Reading a minibinder interface on a Senegalese sole V-set domain

The starting design is an 84-residue minibinder that lays its second and third helices, and the loop between them, across the strands of an immunoglobulin V-set domain-containing protein from Solea senegalensis. All structures here are computed, as is the direction of every change in binding, and no measurement has confirmed them.

Target sequence: MKTDLLFTFLFIQLSKACAEVLFRSLMENQSMELSCSLQRNLGSLTHLHLYHRGVQHQITLLSMADGGEVRLSPDHRGRMQFRGGLHSLHVNVTISHLEHSDTGLYMWELSYREMDNTDLIHSDTKVFLLVEGTGT

Starting design: NIKIKILEPIINQLLEIVEELIEKKEKEGDDESVRELERLRNDLRSLLIPAEQAKGFSEKRKKKFLKAAIKMVKNIAEEIEEFQ

This is the structural model for those sequences.
């Protein structure tokens, strides 16, 4: 009995710590949409980031702050659009005209302010994108 | 394919190195380094899932995935080395 409860507790903790990673394979010049659900039961959302870990480095694709400006990566200007904000149910990002450099991990990071003014950082579903095209 | 079979062991070895560095930087009180190392750990952990999935891909897709994944792991390893 106690061993089963401990194993169940450890499994739940591991599931919470390891966000699921979805594999996507798309072709050059196609578009990818990334979606993040904003959880309202975690407190007041103050920051949202979308990161891309590419083959050479990690960059911030989208940054939102409560009361601040929205920032988009200059490397993706013209081919990245977003919908929603910190008060929406979802934030969606579309990357158009996919290039091989778009291959890699896409990771959301949400920062919540709890009632005691402490911050909670939460991660949502991650996507690994493989951009395919002519020439392997 | 031998290359795809060794990707997970390489990632796990790097994860061991990152954990030791995190412990070291925590003892030194270097919170900025801890935060950066934790991001690198997250990147490595996140690659384990697609690396496992890739074992079931067609040989063509395995090659494309492996080419990208190896470069990503090498880049992450170079970033980890900056904290030694």
């Amino acid at each position: 009995m106690k061993t089963d409860l401990l194993f169940t507790f450890l499994f739940i903790q591991l599931s919470k710590a390891c966000a699921e990673v979805l594999f996507r394979s798309l072709m050059e010049n196609q578009s990818m949409e990334l979606s993040c659900s904003l959880q309202r039961n975690l407190g007041s959302l103050t920051h949202l980031h979308l990161y891309h870990r590419g083959v050479q480095h990690q960059i911030t694709l989208l940054s939102m702050a409560d009361g601040g400006e929205v920032r988009l990566s200059p490397d993706h200007r013209g081919r990245m659009q977003f919908r929603g904000g910190l008060h929406s149910l979802h934030v969606n990002v579309t990357i158009s005209h996919l290039e091989h450099s778009d291959t890699g991990l896409y990771m959301w990071e949400l920062s919540y302010r709890e009632m005691d003014n402490t911050d909670l950082i939460h991660s949502d579903t991650k996507v690994f994108l493989l951009v395919e095209g002519t020439g392997t | 394919n031998i290359k795809i079979k060794i990707l997970e062991p390489i990632i796990n070895q790097l994860l061991e190195i990152v954990e030791e560095l995190i412990e070291k930087k925590e003892k030194e009180g270097d919170d900025e380094s801890v935060r950066e190392l934790e991001r690198l750990r997250n990147d490595l952990r996140s690659l384990l899932i697609p690396a496992e999935q890739a074992k079931g891909f067609s040989e063509k897709r395995k090659k494309k995935f492996l080419k990208a994944a190896i470069k990503m792991v090498k880049n992450i390893a170079e970033e980890i080395e900056e904290f030694q």

The binder's Leu47, Ile49, Pro50, Phe57, Phe65 and Met72 cover a hydrophobic patch that includes the target's Val21, Phe23, Leu105 and Phe128. Nearby, the binder's Asp43 and Glu79 form salt bridges with the target's Arg53. Each round makes a mutation in the reference, meaning the best design so far, and is judged against it.

Q: The binder's loop residue Phe57 rests against the target's Phe23. What does p.Phe57Trp do?

A: It is predicted to weaken binding greatly, and no reliable bound structure emerges. Tryptophan is still aromatic, but its double ring may be too large for this spot.

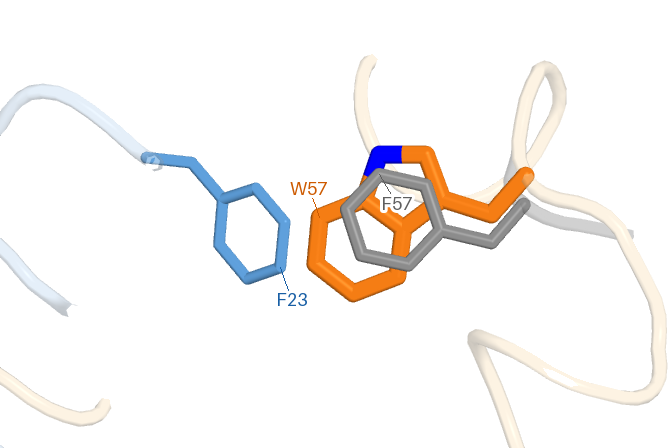
The mutation p.Phe57Trp is overlaid on the reference pose near the target's Phe23, with the old side chain gray, the new one orange and target residues blue. Here and below, any dashes link polar atoms that lie close in one sampled model; only those that persist from model to model count as bonds in the text.

Q: How about p.Phe57Tyr, which adds a hydroxyl to the ring facing the target's Phe23?

A: This too is predicted to weaken binding sharply, leaving the pose uncertain. A hydroxyl needs room and a hydrogen-bond partner, and the site may offer neither.

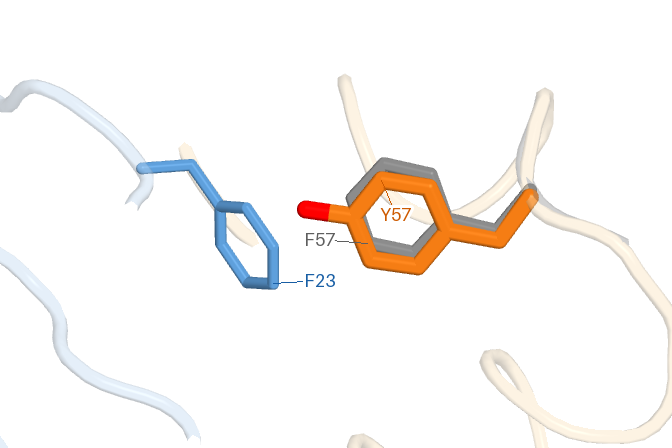
The mutation p.Phe57Tyr is overlaid on the reference pose near the target's Phe23.

Q: On helix 3, the binder's Phe65 lies against the target's Phe128. What follows from p.Phe65Met?

A: Binding is predicted to weaken greatly, with no dependable placement of the binder. Methionine is hydrophobic, but a flexible chain probably cannot stand in for a broad, rigid ring.

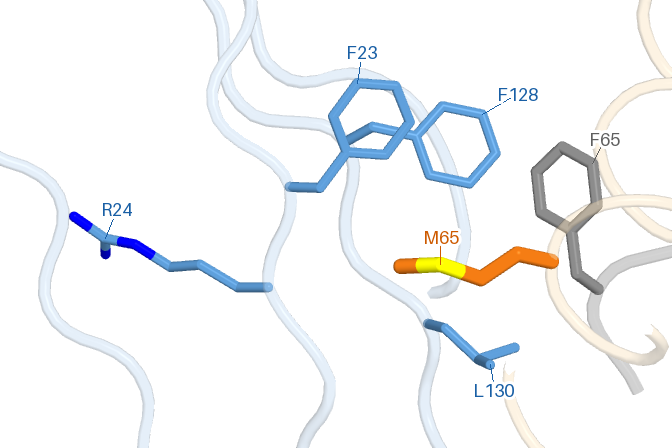
The mutation p.Phe65Met is shown with the target's Phe23, Arg24, Phe128 and Leu130.

Q: The binder's Gln53, on helix 2, only grazes the target's Val21 and Phe23. What happens with p.Gln53Arg?

A: The mutation is predicted to weaken binding by a wide margin, and the complex cannot be modelled with confidence. A positive charge is probably a poor neighbour for these nonpolar side chains.

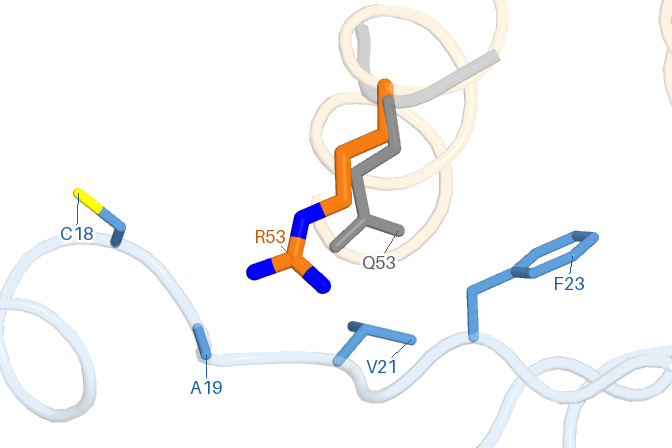
The mutation p.Gln53Arg is shown with the target's Cys18, Ala19, Val21 and Phe23.

Q: Back in the loop, p.Phe57Val replaces the ring touching the target's Phe23 with a small branched side chain. How does it fare?

A: It is predicted to weaken binding severely, again without a trustworthy pose. Valine may not reach its partner. With larger, more polar and smaller residues all losing, phenylalanine seems a close fit.

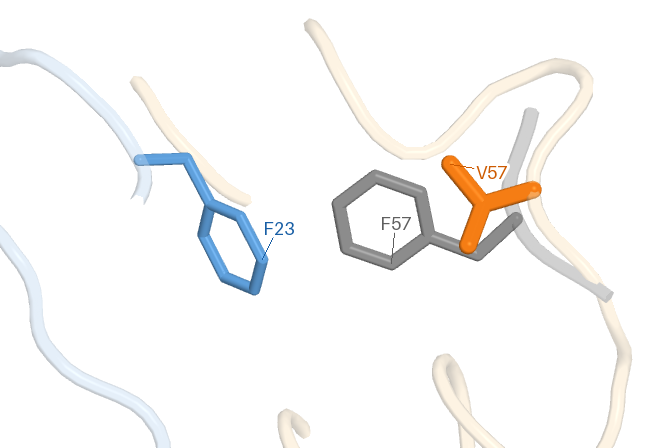
The mutation p.Phe57Val is overlaid on the reference pose near the target's Phe23.

Q: What about p.Gln53His, where the binder's glutamine brushes the target's Val21 and Phe23?

A: A large weakening of binding is predicted, and the binder's position is unresolved. Histidine, like arginine, brings a flat polar group that may sit badly against this greasy surface.

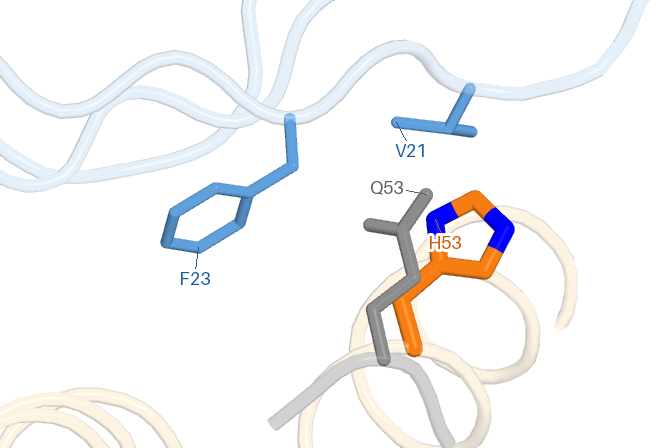
The mutation p.Gln53His is shown with the target's Val21 and Phe23.

Q: The binder's Leu47, on helix 2, touches the target's Leu105 and Phe128. What is the effect of p.Leu47Phe?

A: It is predicted to weaken binding greatly and yields no convincing complex. The ring may crowd the interface or disturb the binder's own helices.

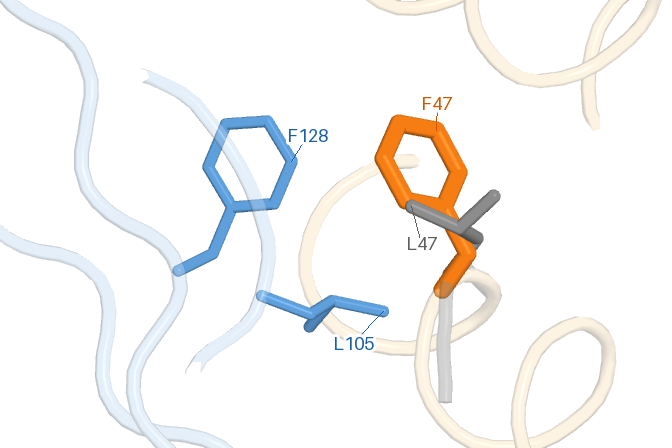
The mutation p.Leu47Phe is overlaid on the reference pose near the target's Leu105 and Phe128.

Q: Next, p.Phe65Gln puts an amide where the binder's ring meets the target's Phe128. Which way does binding go?

A: It is predicted to weaken steeply, and no pose can be trusted. Glutamine gives up the aromatic surface and probably leaves a polar group in nonpolar surroundings.

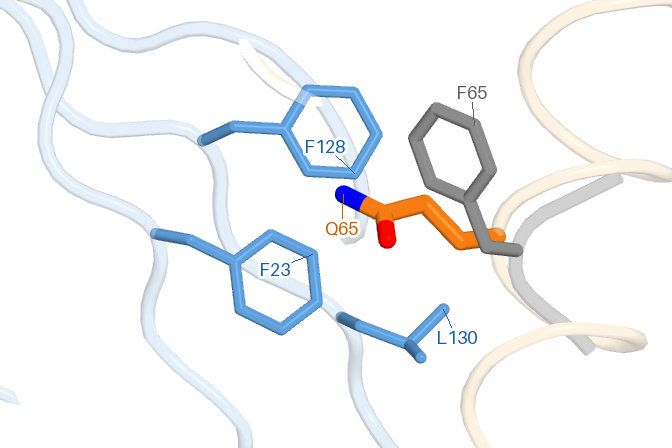
The mutation p.Phe65Gln is overlaid on the reference pose near the target's Phe23, Phe128 and Leu130.

Q: And p.Phe65Ile, which offers the target's Phe128 a branched hydrocarbon in place of the ring?

A: Isoleucine is also predicted to weaken binding greatly, with the docking left in doubt. Hydrophobicity alone appears insufficient, so shape and reach probably matter.

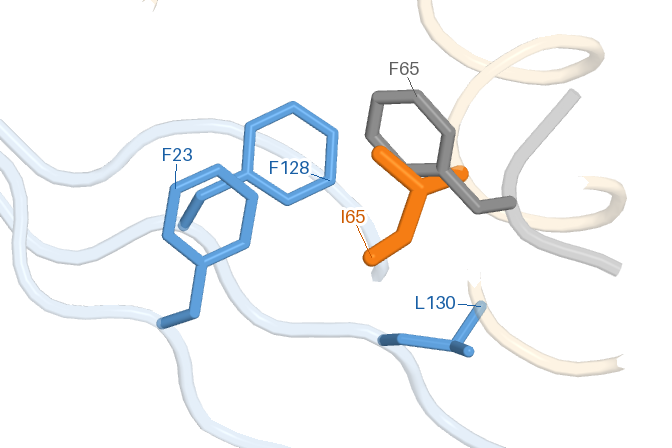
The mutation p.Phe65Ile is shown with the target's Phe23, Phe128 and Leu130.

Q: What does the shorter side chain of p.Phe65Val do at that same contact with the target's Phe128?

A: Once more, binding is predicted to weaken sharply and no reliable arrangement appears. Valine would fill even less of the ring's space, and its branching close to the backbone suits helices poorly.

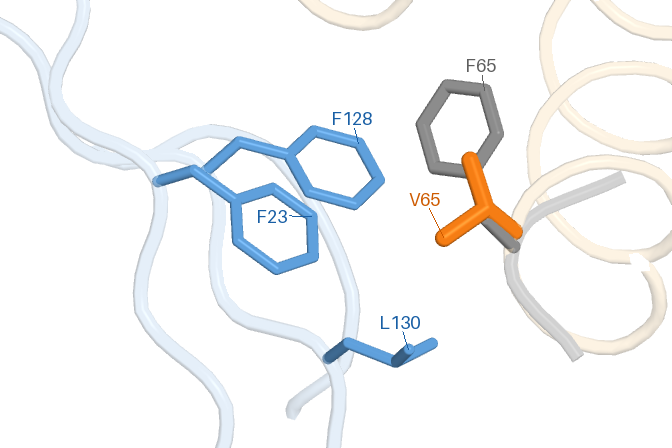
The mutation p.Phe65Val is overlaid on the reference pose near the target's Phe23, Phe128 and Leu130.

Q: The binder's Asn42, on helix 2, hydrogen-bonds to the target's Lys126. What comes of p.Asn42Phe?

A: The change is predicted to weaken binding greatly, and the bound structure is uncertain. Phenylalanine has no oxygen to offer the lysine, which suggests that this position needs a polar partner.

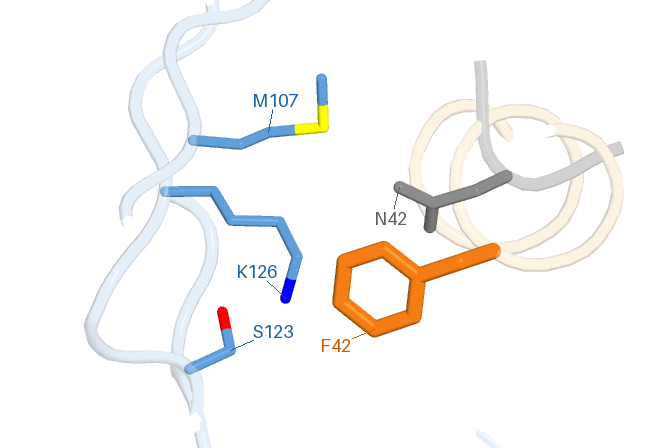
The mutation p.Asn42Phe is shown with the target's Met107, Ser123 and Lys126.

Q: The binder's Arg39, on helix 2, makes only glancing contact with the target's Tyr51 and Gln58. What does the charge reversal p.Arg39Glu bring?

A: It is predicted to weaken binding heavily, with no credible pose. Such light contacts hardly explain the loss, but the target's Glu109 is nearby and could repel another acid.

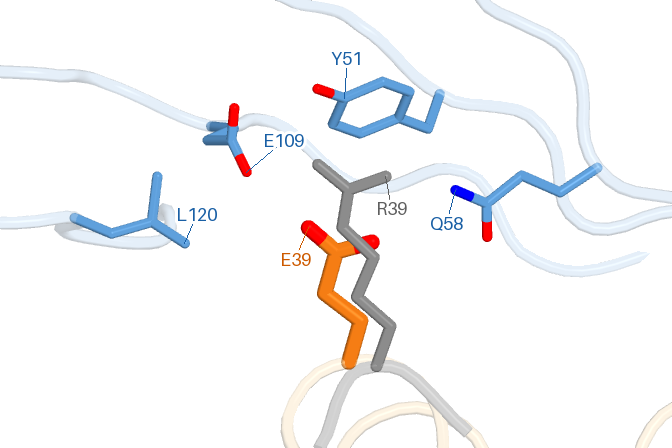
The mutation p.Arg39Glu is shown with the target's Tyr51, Gln58, Glu109 and Leu120.

Q: The binder's Gln53 still skims the target's Val21 and Phe23. How does p.Gln53Met fare?

A: It is predicted to strengthen binding greatly, and the variant becomes the reference. The binder's Met53 settles against the target's Phe23, while its Arg61 gains a hydrogen bond to the target's Ser25. Unlike arginine and histidine, methionine is nonpolar as well as pliable, so it probably extends the hydrophobic interface at little cost.

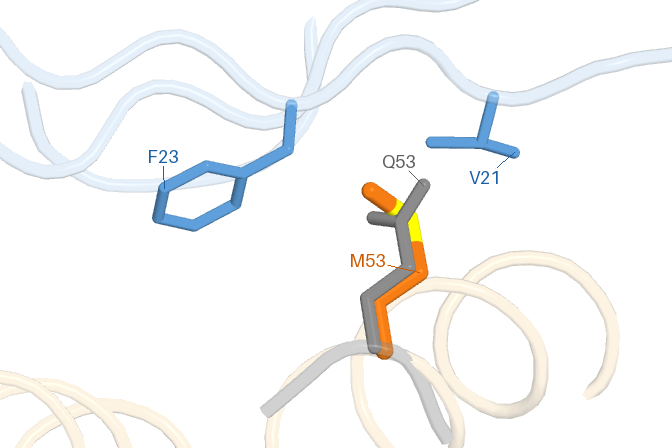
The mutation p.Gln53Met is shown with the target's Val21 and Phe23.

Q: On helix 3, the binder's Ile76 leans on the target's Arg53. What happens with p.Ile76Phe?

A: Binding is predicted to weaken, so the mutation is dropped. The ring still touches the target's Arg53, but the binder's Asn75 loses its hydrogen bond to that arginine. The binder's Asp43 gains contact with the target's Met107, and its Leu47 leaves the target's Leu105. The extra bulk may unsettle the polar network around the arginine.

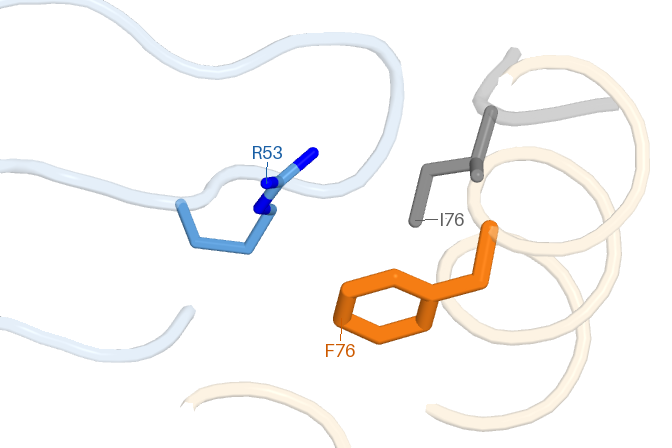
The mutation p.Ile76Phe is shown with the target's Arg53.

Q: The mutation p.Phe65Tyr adds a hydroxyl to the binder's ring beside the target's Phe128. What is the result?

A: It is predicted to weaken binding greatly, and the binder is no longer placed reliably. The ring alone is apparently not enough; the site may have no room for a polar tip.

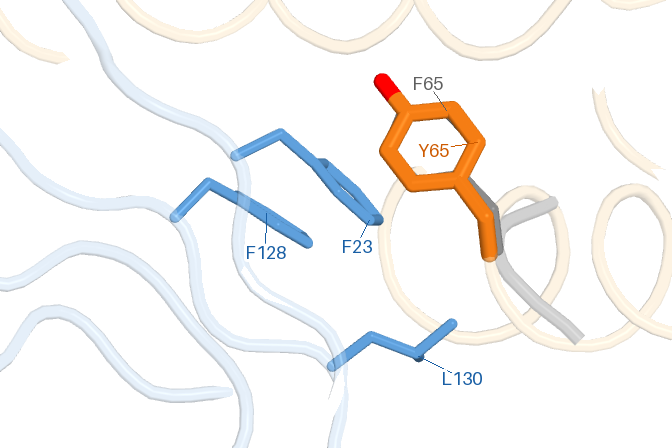
The mutation p.Phe65Tyr is shown with the target's Phe23, Phe128 and Leu130.

Q: The binder's Asp43, on helix 2, lies against the target's Arg53 and forms a salt bridge with it. What does p.Asp43Glu change?

A: It is predicted to strengthen binding and joins Met53 in the reference. The binder's Glu43 keeps both interactions and also reaches the target's Leu105 and Met107, although the binder's Leu47 loses touch with Leu105. The extra methylene probably adds nonpolar contact while preserving the charge pair, and glutamate generally suits helices better than aspartate.

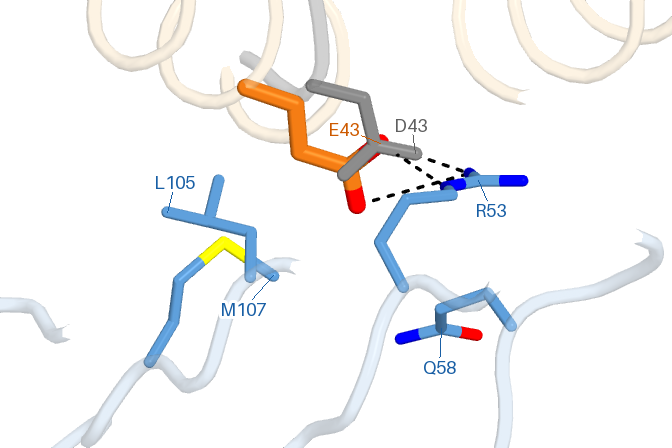
The mutation p.Asp43Glu is shown with the target's Arg53, Gln58, Leu105 and Met107.

Q: In the current reference, the binder's Pro50, on helix 2, touches the target's Phe128. What follows from p.Pro50Leu?

A: Binding is predicted to strengthen, and the mutation is carried forward. The binder's Leu50 spans the target's Val21, Phe23 and Phe128. The binder's Asn42 also comes to rest against the target's Lys126, and its Lys64 forms a salt bridge with the target's Glu132. In exchange, the binder's Leu47, Met53 and Arg61 lose contact with the target's Phe128, Phe23 and Leu130, respectively. Leucine probably covers the patch more fully, and removing proline may also relax the helix.

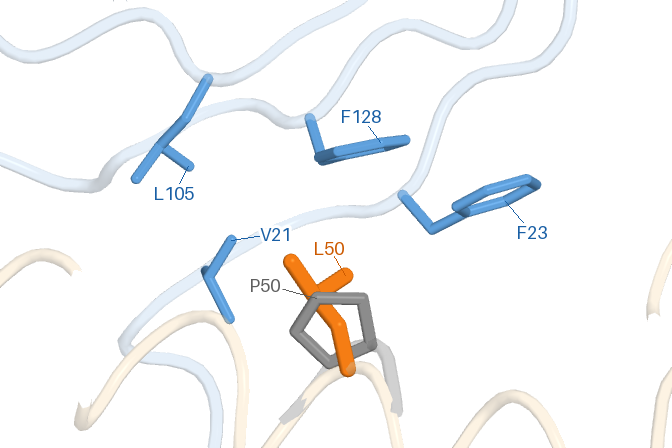
The mutation p.Pro50Leu is shown with the target's Val21, Phe23, Leu105 and Phe128.

Q: The binder's Asn42 now both hydrogen-bonds to the target's Lys126 and lies along it. What does p.Asn42Glu do?

A: It is predicted to leave binding about the same, so the reference stands. The binder's Glu42 stays against the target's Lys126, forms a salt bridge with it and hydrogen-bonds to the target's Ser123, while the binder's Ser46 stops resting on that lysine. These gains may be offset by the cost of drawing charged groups out of water.

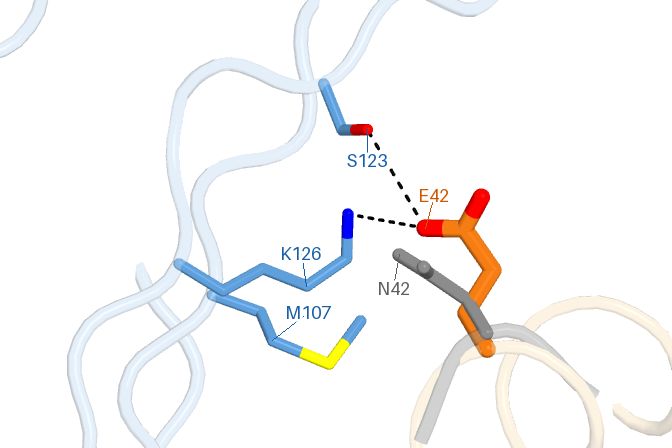
The mutation p.Asn42Glu is shown with the target's Met107, Ser123 and Lys126.

The best design overall carries p.Gln53Met, p.Asp43Glu and p.Pro50Leu. It is predicted to bind far more strongly than the start, and its interface is modelled with confidence.

Final design: NIKIKILEPIINQLLEIVEELIEKKEKEGDDESVRELERLRNELRSLLILAEMAKGFSEKRKKKFLKAAIKMVKNIAEEIEEFQ

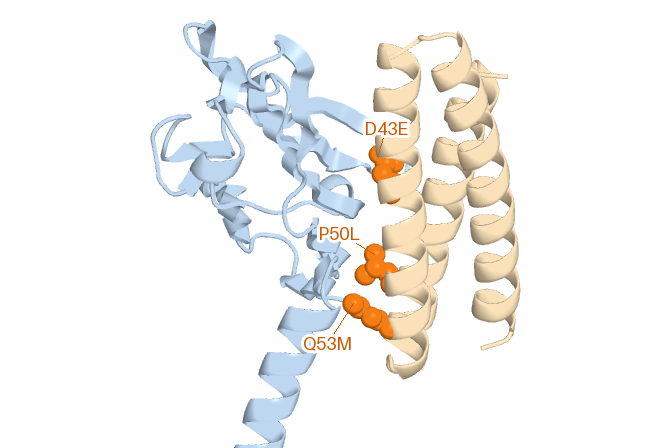
The whole final complex is shown with the target pale blue, the binder pale orange and the side chains that differ from the start as orange spheres.

The predictions favor close nonpolar cover of the target's Val21, Phe23 and Phe128. On the binder, that means phenylalanine at 57 and 65, where no substitute tried is tolerated, leucine at 50, and methionine at 53, which ends up against the target's Val21.

Around that patch, they favor complementary polar groups. The target's Arg53 is held by the binder's Glu43, Asn75 and Glu79, with the longer acid preferred at 43. The target's Lys126 accepts asparagine or glutamate at binder position 42. In the final model, the binder's Arg35 and Arg39 pair with the target's Glu109, and its Arg61 and Lys64 with the target's Glu132, though among these only Arg39 is tested.

The binder changes that the predictions disfavor are phenylalanine at 42, 47 or 76, arginine or histidine at 53, glutamate at 39, and even an added hydroxyl on the rings at 57 and 65.